Mutating a nanobody against a zinc-binding protein

The target, a zinc-binding protein or one domain of it: MMSIGILPCQGSSNTGMMTNKVTLNKVDGKEFKTVCALGLPLGIEGIIKNAKSNEGFVALNGCPIKCASKALLSVGIDDFKEITVTDLGIQKNGNMKDETGIEKLSDKLDEVVESLRKIQ

The starting nanobody: QVQLVESGGGLVQPGGSLRLSCAASGFTFSSINVNWYRQVPGQGLEWVTSILSGGITNYADSVKGRFTVSRDNPKSTVSLQMNSLKPEDTGVYYCMAFGFFSDEPPHWGQGTQVTVSS

Structure prediction before any mutation:
Amino acid sequence: MMSIGILPCQGSSNTGMMTNKVTLNKVDGKEFKTVCALGLPLGIEGIIKNAKSNEGFVALNGCPIKCASKALLSVGIDDFKEITVTDLGIQKNGNMKDETGIEKLSDKLDEVVESLRKIQ
Amino acid sequence: QVQLVESGGGLVQPGGSLRLSCAASGFTFSSINVNWYRQVPGQGLEWVTSILSGGITNYADSVKGRFTVSRDNPKSTVSLQMNSLKPEDTGVYYCMAFGFFSDEPPHWGQGTQVTVSS
Repeated sequence: MMSIGILPCQGSSNTGMMTNKVTLNKVDGKEFKTVCALGLPLGIEGIIKNAKSNEGFVALNGCPIKCASKALLSVGIDDFKEITVTDLGIQKNGNMKDETGIEKLSDKLDEVVESLRKIQ
Repeated sequence: QVQLVESGGGLVQPGGSLRLSCAASGFTFSSINVNWYRQVPGQGLEWVTSILSGGITNYADSVKGRFTVSRDNPKSTVSLQMNSLKPEDTGVYYCMAFGFFSDEPPHWGQGTQVTVSS
């Protein structure tokens, strides 16, 4: 069974927090596993080893800075699917509890994950 | 204006060493991260190593213990010391720079050829 590492944004904006919320609802510890986006650029060996045990990756970026994608790049994971919440037309603001558009993000994550399963 | 230039490639026998350099201009060099990649004949681009702005390094398993990446911020250079070279290390080596907190796309050098052959 292919395991997919999902990296949410670590930011405190609405768009950042939504990446964490959809990740929480998606992960099952078997096929879908969270990967700590912060531990990768910090060089934390256990986090890197766990990340690299996955066969596919989805980076969930809260904004065009794309920190989750860059965390993967920092340890040489270059083949991943990328979702940037603001590309879905969801406006970034400072209200962490604002979930406007979260259904669009959840649907996009499901679509992207399904595309990775079909490659297998 | 922003430019990366690799140098130091060449022909070397198996077991030999080479030192590559990546010279950067037009950057705030102390704030960028640099990855080395290689294009192996008949294969895609392969990540070799990263050195982050704070000095943290990461290596592909295939080069650990043989390659050492370092940076010299005053000179705006990243160096890749390659020891115990093998024929499978043959390829075009590229440096790539990116900033963690910039929305600019990564910047790539033009590459330098490394050939490991008897």

Numbering is sequential along each chain, without an antibody scheme. All structures and outcomes here are computed, and none was measured.

The site is largely helical. On the target, it combines nonpolar residues such as Pro41, Leu42 and Val75 with polar Ser74 and charged Lys70 and Asp78. The nanobody's CDR3 lies around target Lys70, CDR2 covers target Pro41, Leu42 and Ser74, and the framework meets target Val75, Gly76 and Asp78. Each variant is made from the template, the best nanobody so far, and compared with it.

1. Say whether N35W, N58V, G99Q and F100Q together raise binding. Prediction: They don't; they lower it sharply. In the template, binder Asn35 and Asn58 hydrogen-bond to the target backbone at Leu73 and Ser74, while binder Gly99 and Phe100 hold target Lys70 through their backbones. The variant has no reliable pose. Losing two polar anchors and an aromatic ring could explain this, but their effects cannot be separated.

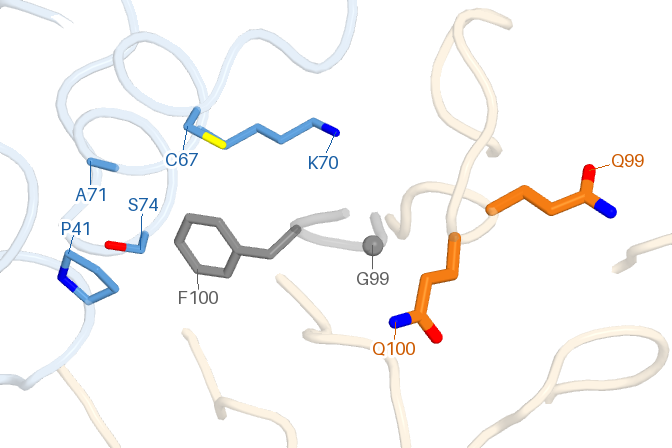
F100Q and G99Q overlaid on the template's pose, with old side chains gray, new ones orange, and target Pro41, Cys67, Lys70, Ala71 and Ser74 blue. Each close-up shows one of several predicted models, with close polar atoms joined by dashes; the text counts only contacts that most of the models share.

2. Does I56W with F98D reduce binding to the target? Prediction: Yes, it reduces it greatly. Ile56 in CDR2 rests against target Leu42, and Phe98 in CDR3 against target Lys70 and Ser74. The variant cannot be placed with confidence. Aspartate may be a poor substitute for a ring even beside lysine, or tryptophan may be too bulky.

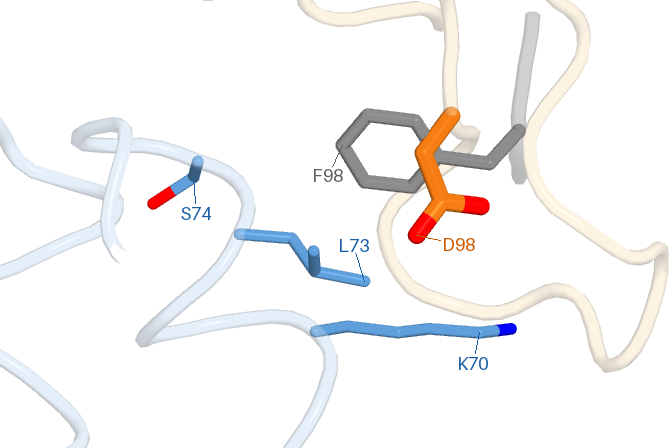
F98D beside target Lys70, Leu73 and Ser74.

3. Is binding to the target enhanced in the S50L variant? Prediction: No, it is much diminished. Ser50 in CDR2 hydrogen-bonds to the backbone of target Ser74, and with leucine no dependable pose emerges. Leucine lacks the hydroxyl and needs more room, so this position probably suits a small polar side chain.

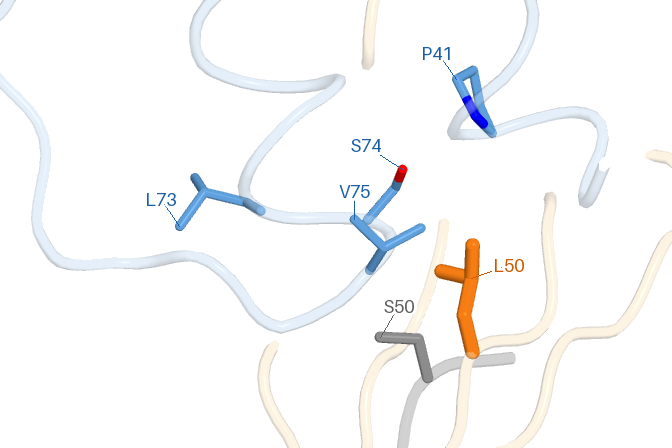
S50L beside target Pro41, Leu73, Ser74 and Val75.

4. Classify the effect of N35M with F98S on affinity: enhancing, neutral or detrimental? Prediction: Strongly detrimental. Methionine removes the CDR1 amide that bonds to the backbone of target Leu73, and serine removes the ring lying against target Lys70 and Ser74. The new pose is uncertain, and either loss could be responsible.

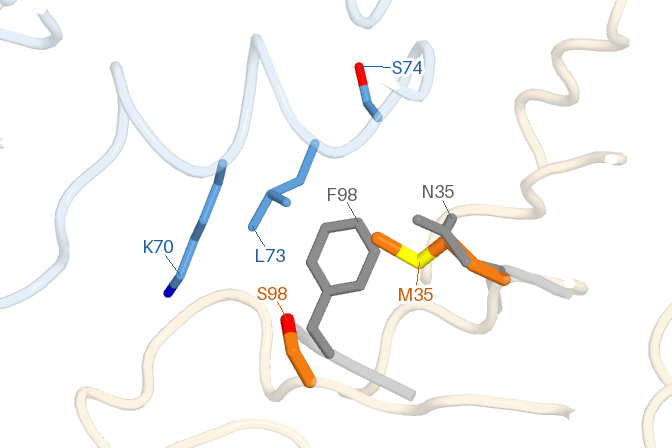
F98S and N35M near target Lys70, Leu73 and Ser74.

5. Should I prioritize F101S when choosing which binders to make? Prediction: No, deprioritize it; computed binding falls steeply. Phe101 in CDR3 only grazes target Ile65 and Lys70, yet the serine variant finds no convincing pose. The contacts do not explain this; perhaps the ring supports the loop's shape.

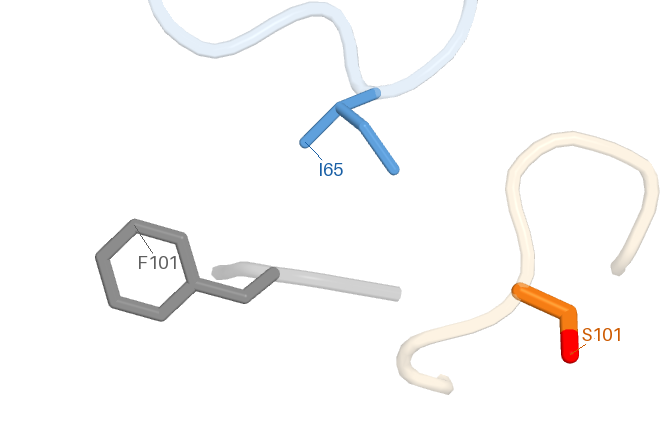
F101S overlaid on the template's pose, near target Ile65.

6. If we introduce G99S, should we expect the binder to improve? Prediction: Yes, a large improvement is expected, and this variant becomes the template. Position 99 in CDR3 keeps its backbone hydrogen bond to target Lys70. Binder Phe100 gives up its own backbone bond to that lysine and gains packing against target Cys67. Serine is less flexible than glycine and may settle the loop into a better-fitting shape.

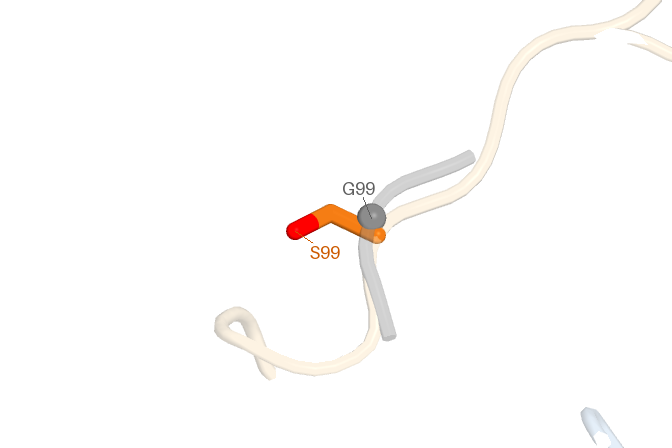
G99S, with no target residue near enough to draw.

7. Say whether L52I with S99G raises binding. Prediction: It doesn't; it lowers it considerably. Leu52 in CDR2 touches target Pro41 and Ser74, whereas isoleucine reaches only the proline. Binder Gly99 keeps the backbone bond, but Asn58 loses its bond to target Ser74 and Phe100 leaves target Cys67. That last loss fits the idea that Ser99 positions CDR3, though both mutations may contribute.

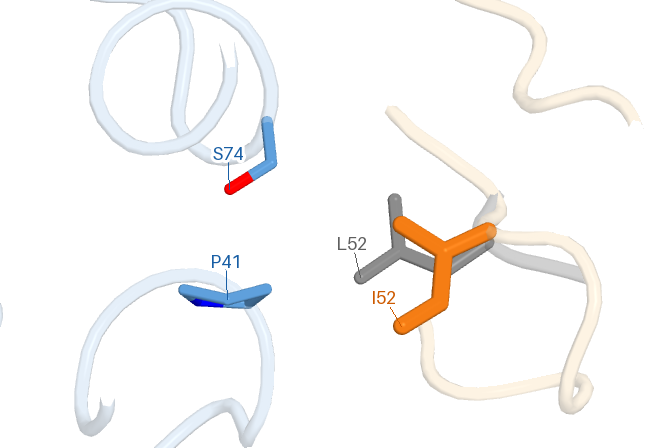
L52I beside target Pro41 and Ser74.

8. Does S31R with S102D reduce binding to the target? Prediction: No, it increases it, and both mutations enter the template. Position 31 in CDR1 has no steady contact before or after, and position 102 in CDR3 keeps its backbone bond to target Lys70. These contacts leave the gain unexplained, although a negative charge near the lysine plausibly helps.

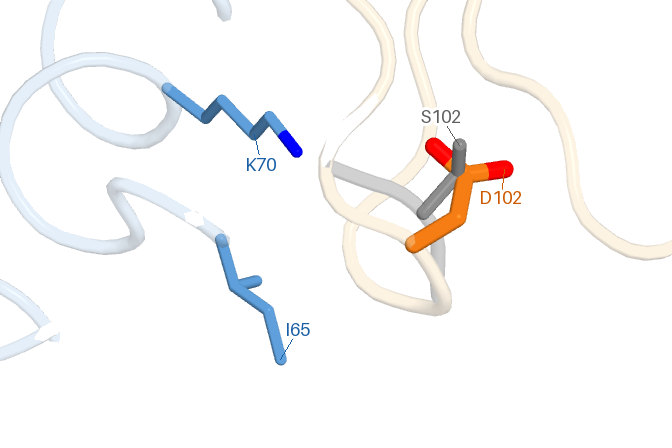
S102D near target Ile65 and Lys70.

9. Is binding enhanced in the variant carrying I56Y and S99Q? Prediction: No, it is greatly diminished. Binder Tyr56 trades target Leu42 for Gly43 and Ile48, while binder Gln99 retains the backbone bond. Target Lys70 gains a backbone bond from binder Phe100 and a salt bridge from Asp102, but binder Asn58 loses its bond to target Ser74, and binder Asp103 its packing on target Ile65. The larger side chains may displace the loops.

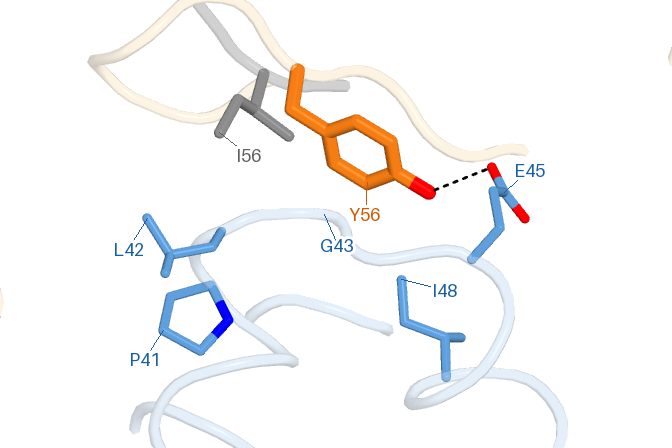
I56Y among target Pro41, Leu42, Gly43, Glu45 and Ile48.

10. Classify the combined effect of N35R, L52I, F98Y and D103T on affinity: enhancing, neutral or detrimental? Prediction: Severely detrimental. The replaced residues span all three CDRs and together contact target Pro41, Pro64, Ile65, Lys70, Leu73 and Ser74. No trustworthy pose remains. A long arginine may fit badly where asparagine bonds to the target backbone, but no mutation is isolated.

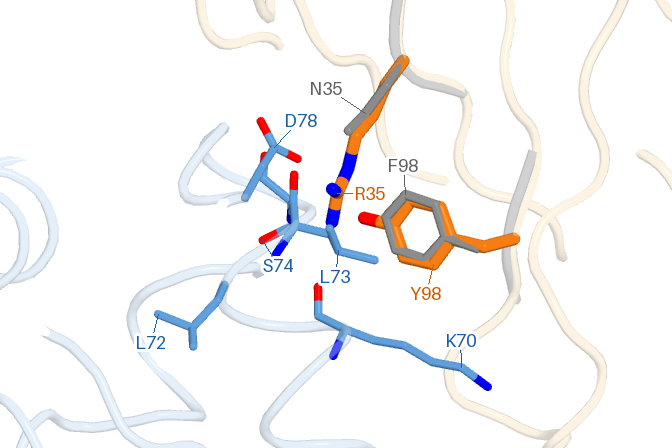
F98Y and N35R overlaid on the template's pose, near target Lys70, Leu73, Ser74 and Asp78.

11. Should I prioritize the variant with N33F, L52S, S53D and G54T? Prediction: Yes; computed binding rises, and all four join the template. Asn33 in CDR1 has no steady contact, but Phe33 lies against target Pro41 and Ser74, the patch that binder Leu52 covers in the template. In CDR2, Ser52 merely brushes that proline, positions 53 and 54 still make no lasting contact, and Asn58 loses its hydrogen bond. The ring probably takes over the packing as the smaller serine makes room, though neither is tested alone.

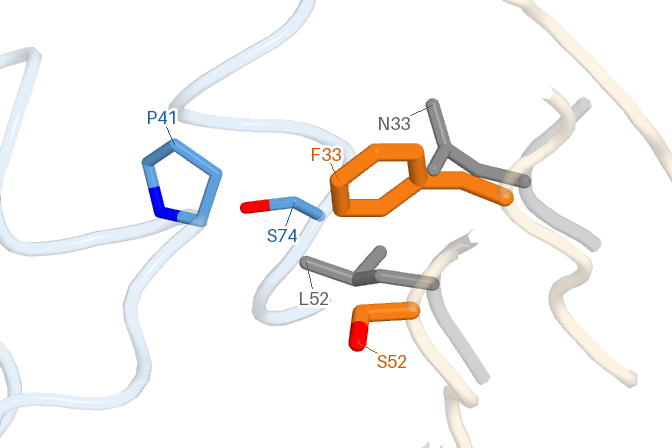
L52S and N33F beside target Pro41 and Ser74.

12. If we introduce S52G, N58D, S99N and D103H, should we expect improvement? Prediction: No, expect a large decline. Binder Gly52 loses a faint contact, and Asn99 keeps the backbone bond. Binder Asp58 and Asp102 form salt bridges with target Lys52 and Lys70, respectively, binder Phe100 regains its backbone bond, and His103 reaches target Ile65 as well as Pro64. Such gains do not explain the fall; replacing binder Ser99 or loosening CDR2 may outweigh them.

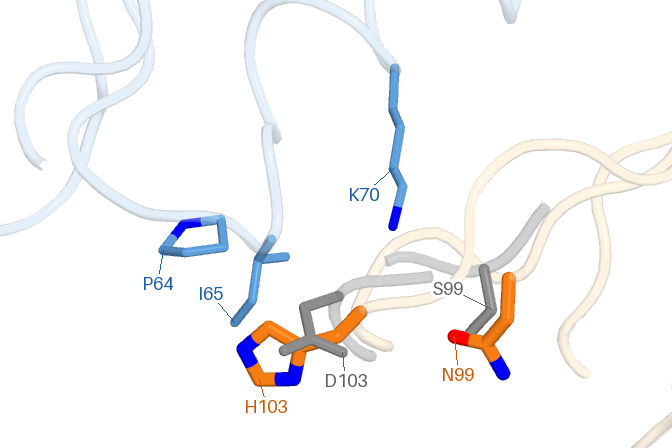
D103H and S99N near target Pro64, Ile65 and Lys70.

13. Say whether F100Q raises binding. Prediction: It doesn't; it lowers it sharply. Phe100 in CDR3 nestles against target Pro41, Cys67 and Lys70, while glutamine keeps only the lysine. A new salt bridge from binder Asp102 to that lysine does not compensate. This largely nonpolar patch appears to suit a ring better than an amide.

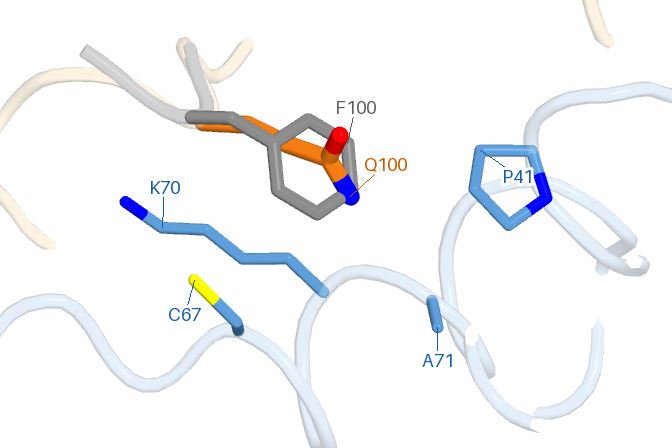
F100Q among target Pro41, Cys67, Lys70 and Ala71.

14. Does S99G with D102S reduce binding to the target? Prediction: Yes, it reduces it. Both CDR3 positions revert to their starting residues and keep their backbone bonds to target Lys70. Binder Phe100 adds another, and Phe101 gains packing against target Cys67. The contacts offer no reason for the decline, but greater flexibility and a lost charge would agree with variants 6 and 8.

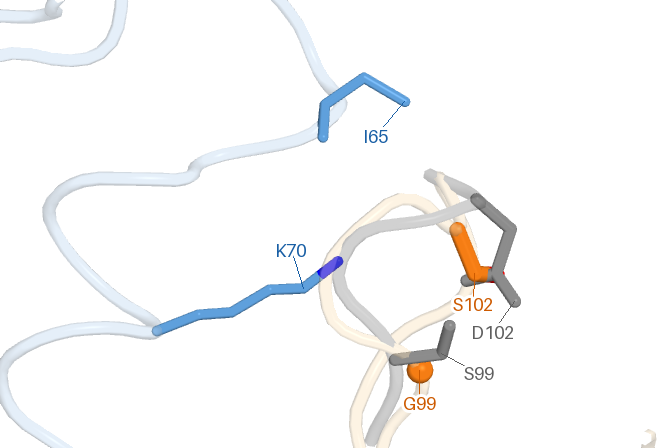
D102S and S99G near target Ile65 and Lys70.

15. Is binding to the target enhanced in the F100R variant? Prediction: No, it is much diminished. Where binder Phe100 sits against target Pro41, Cys67 and Lys70, arginine only skims target Ile65 and Lys70. As with glutamine, lost nonpolar packing is the likely cause, perhaps compounded by a positive charge beside lysine.

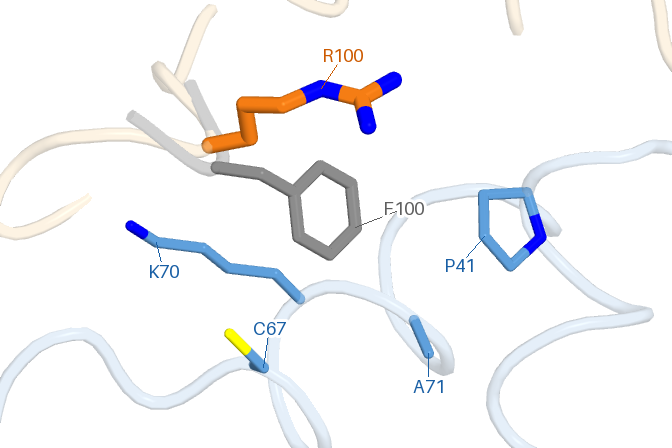
F100R among target Pro41, Cys67, Lys70 and Ala71.

16. Classify the effect of D102A on affinity: enhancing, neutral or detrimental? Prediction: Strongly detrimental. The backbone bond to target Lys70 survives, so the contacts do not account for it. Aspartate may attract the lysine or stabilize CDR3. The milder decline with serine in variant 14 hints that polarity also matters, although position 99 differs there too.

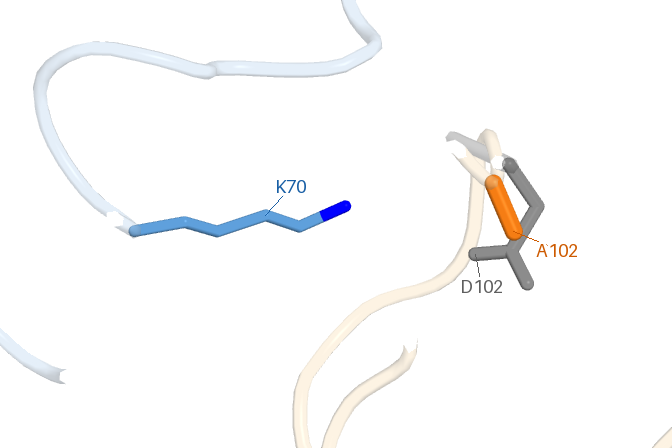
D102A beside target Lys70.

17. Should I prioritize the variant with R31T, F33S, F98Y and E104T? Prediction: No, deprioritize it; computed binding falls steeply. The nanobody adopts a different pose. Binder Ser33 bonds to target Asp87 instead of covering Pro41 and Ser74. Binder Tyr98 leaves target Lys70, Leu73 and Ser74 for Pro64, Thr86 and Lys92, bonding to the last one's backbone. Neither threonine makes steady contact, so binder Glu104's light touch on target Lys70 disappears. Altering two packing rings may undo the original fit.

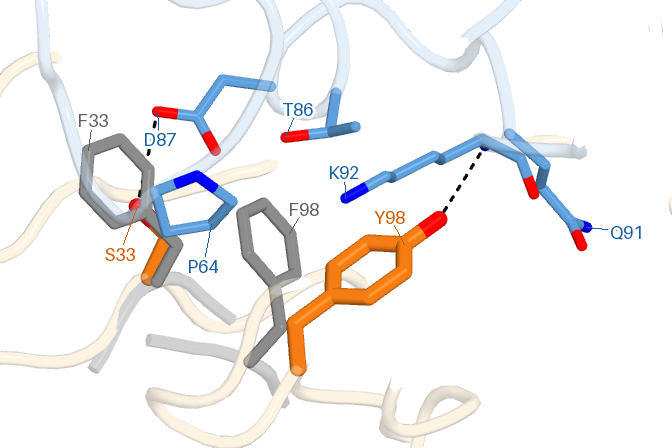
F98Y and F33S, with the template overlaid on the variant's pose, near target Pro64, Thr86, Asp87, Gln91 and Lys92.

The best design overall is variant 11, which carries S31R, N33F, L52S, S53D, G54T, G99S and S102D. It has a confidently modelled interface and is predicted to bind far better than the starting nanobody.

Its sequence: QVQLVESGGGLVQPGGSLRLSCAASGFTFSRIFVNWYRQVPGQGLEWVTSISDTGITNYADSVKGRFTVSRDNPKSTVSLQMNSLKPEDTGVYYCMAFSFFDDEPPHWGQGTQVTVSS

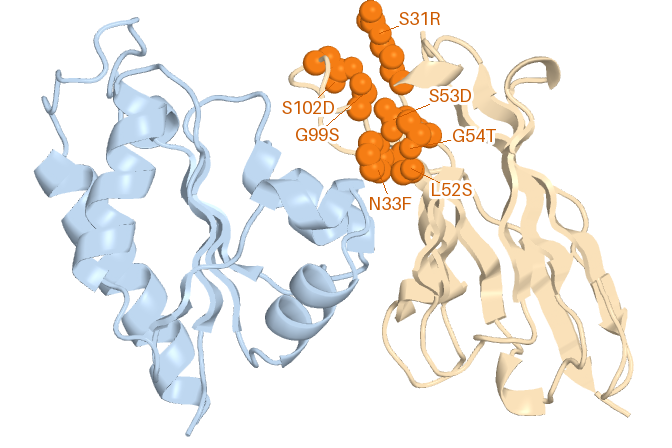
The final complex, with the target pale blue, the binder pale orange and side chains that differ from the start as orange spheres.

The predictions favor a binder that lays nonpolar rings on this site: Phe33, Phe98 and Phe100 together cover target Pro41, Cys67, Lys70, Leu73 and Ser74. They also favor a CDR3 whose backbone holds target Lys70, with small Ser99, acidic Asp102 and the lightly contacting Phe101 retained. Compact polar side chains at binder Asn35 and Ser50 suit the target's backbone. Binder Ile56 and Asp103 add packing, while Tyr37, Trp47 and Met96 make contacts that no variant tests.

Single mutations argue against polar or charged replacements for binder Phe100, serine at 101, nonpolar bulk at 50 and alanine at 102. Combined mutations caution, less directly, against replacing binder Asn35 or Phe98, or enlarging positions 56 and 99. Extra salt bridges appear in several variants predicted to be much worse, so they are a poor reason to give up packing.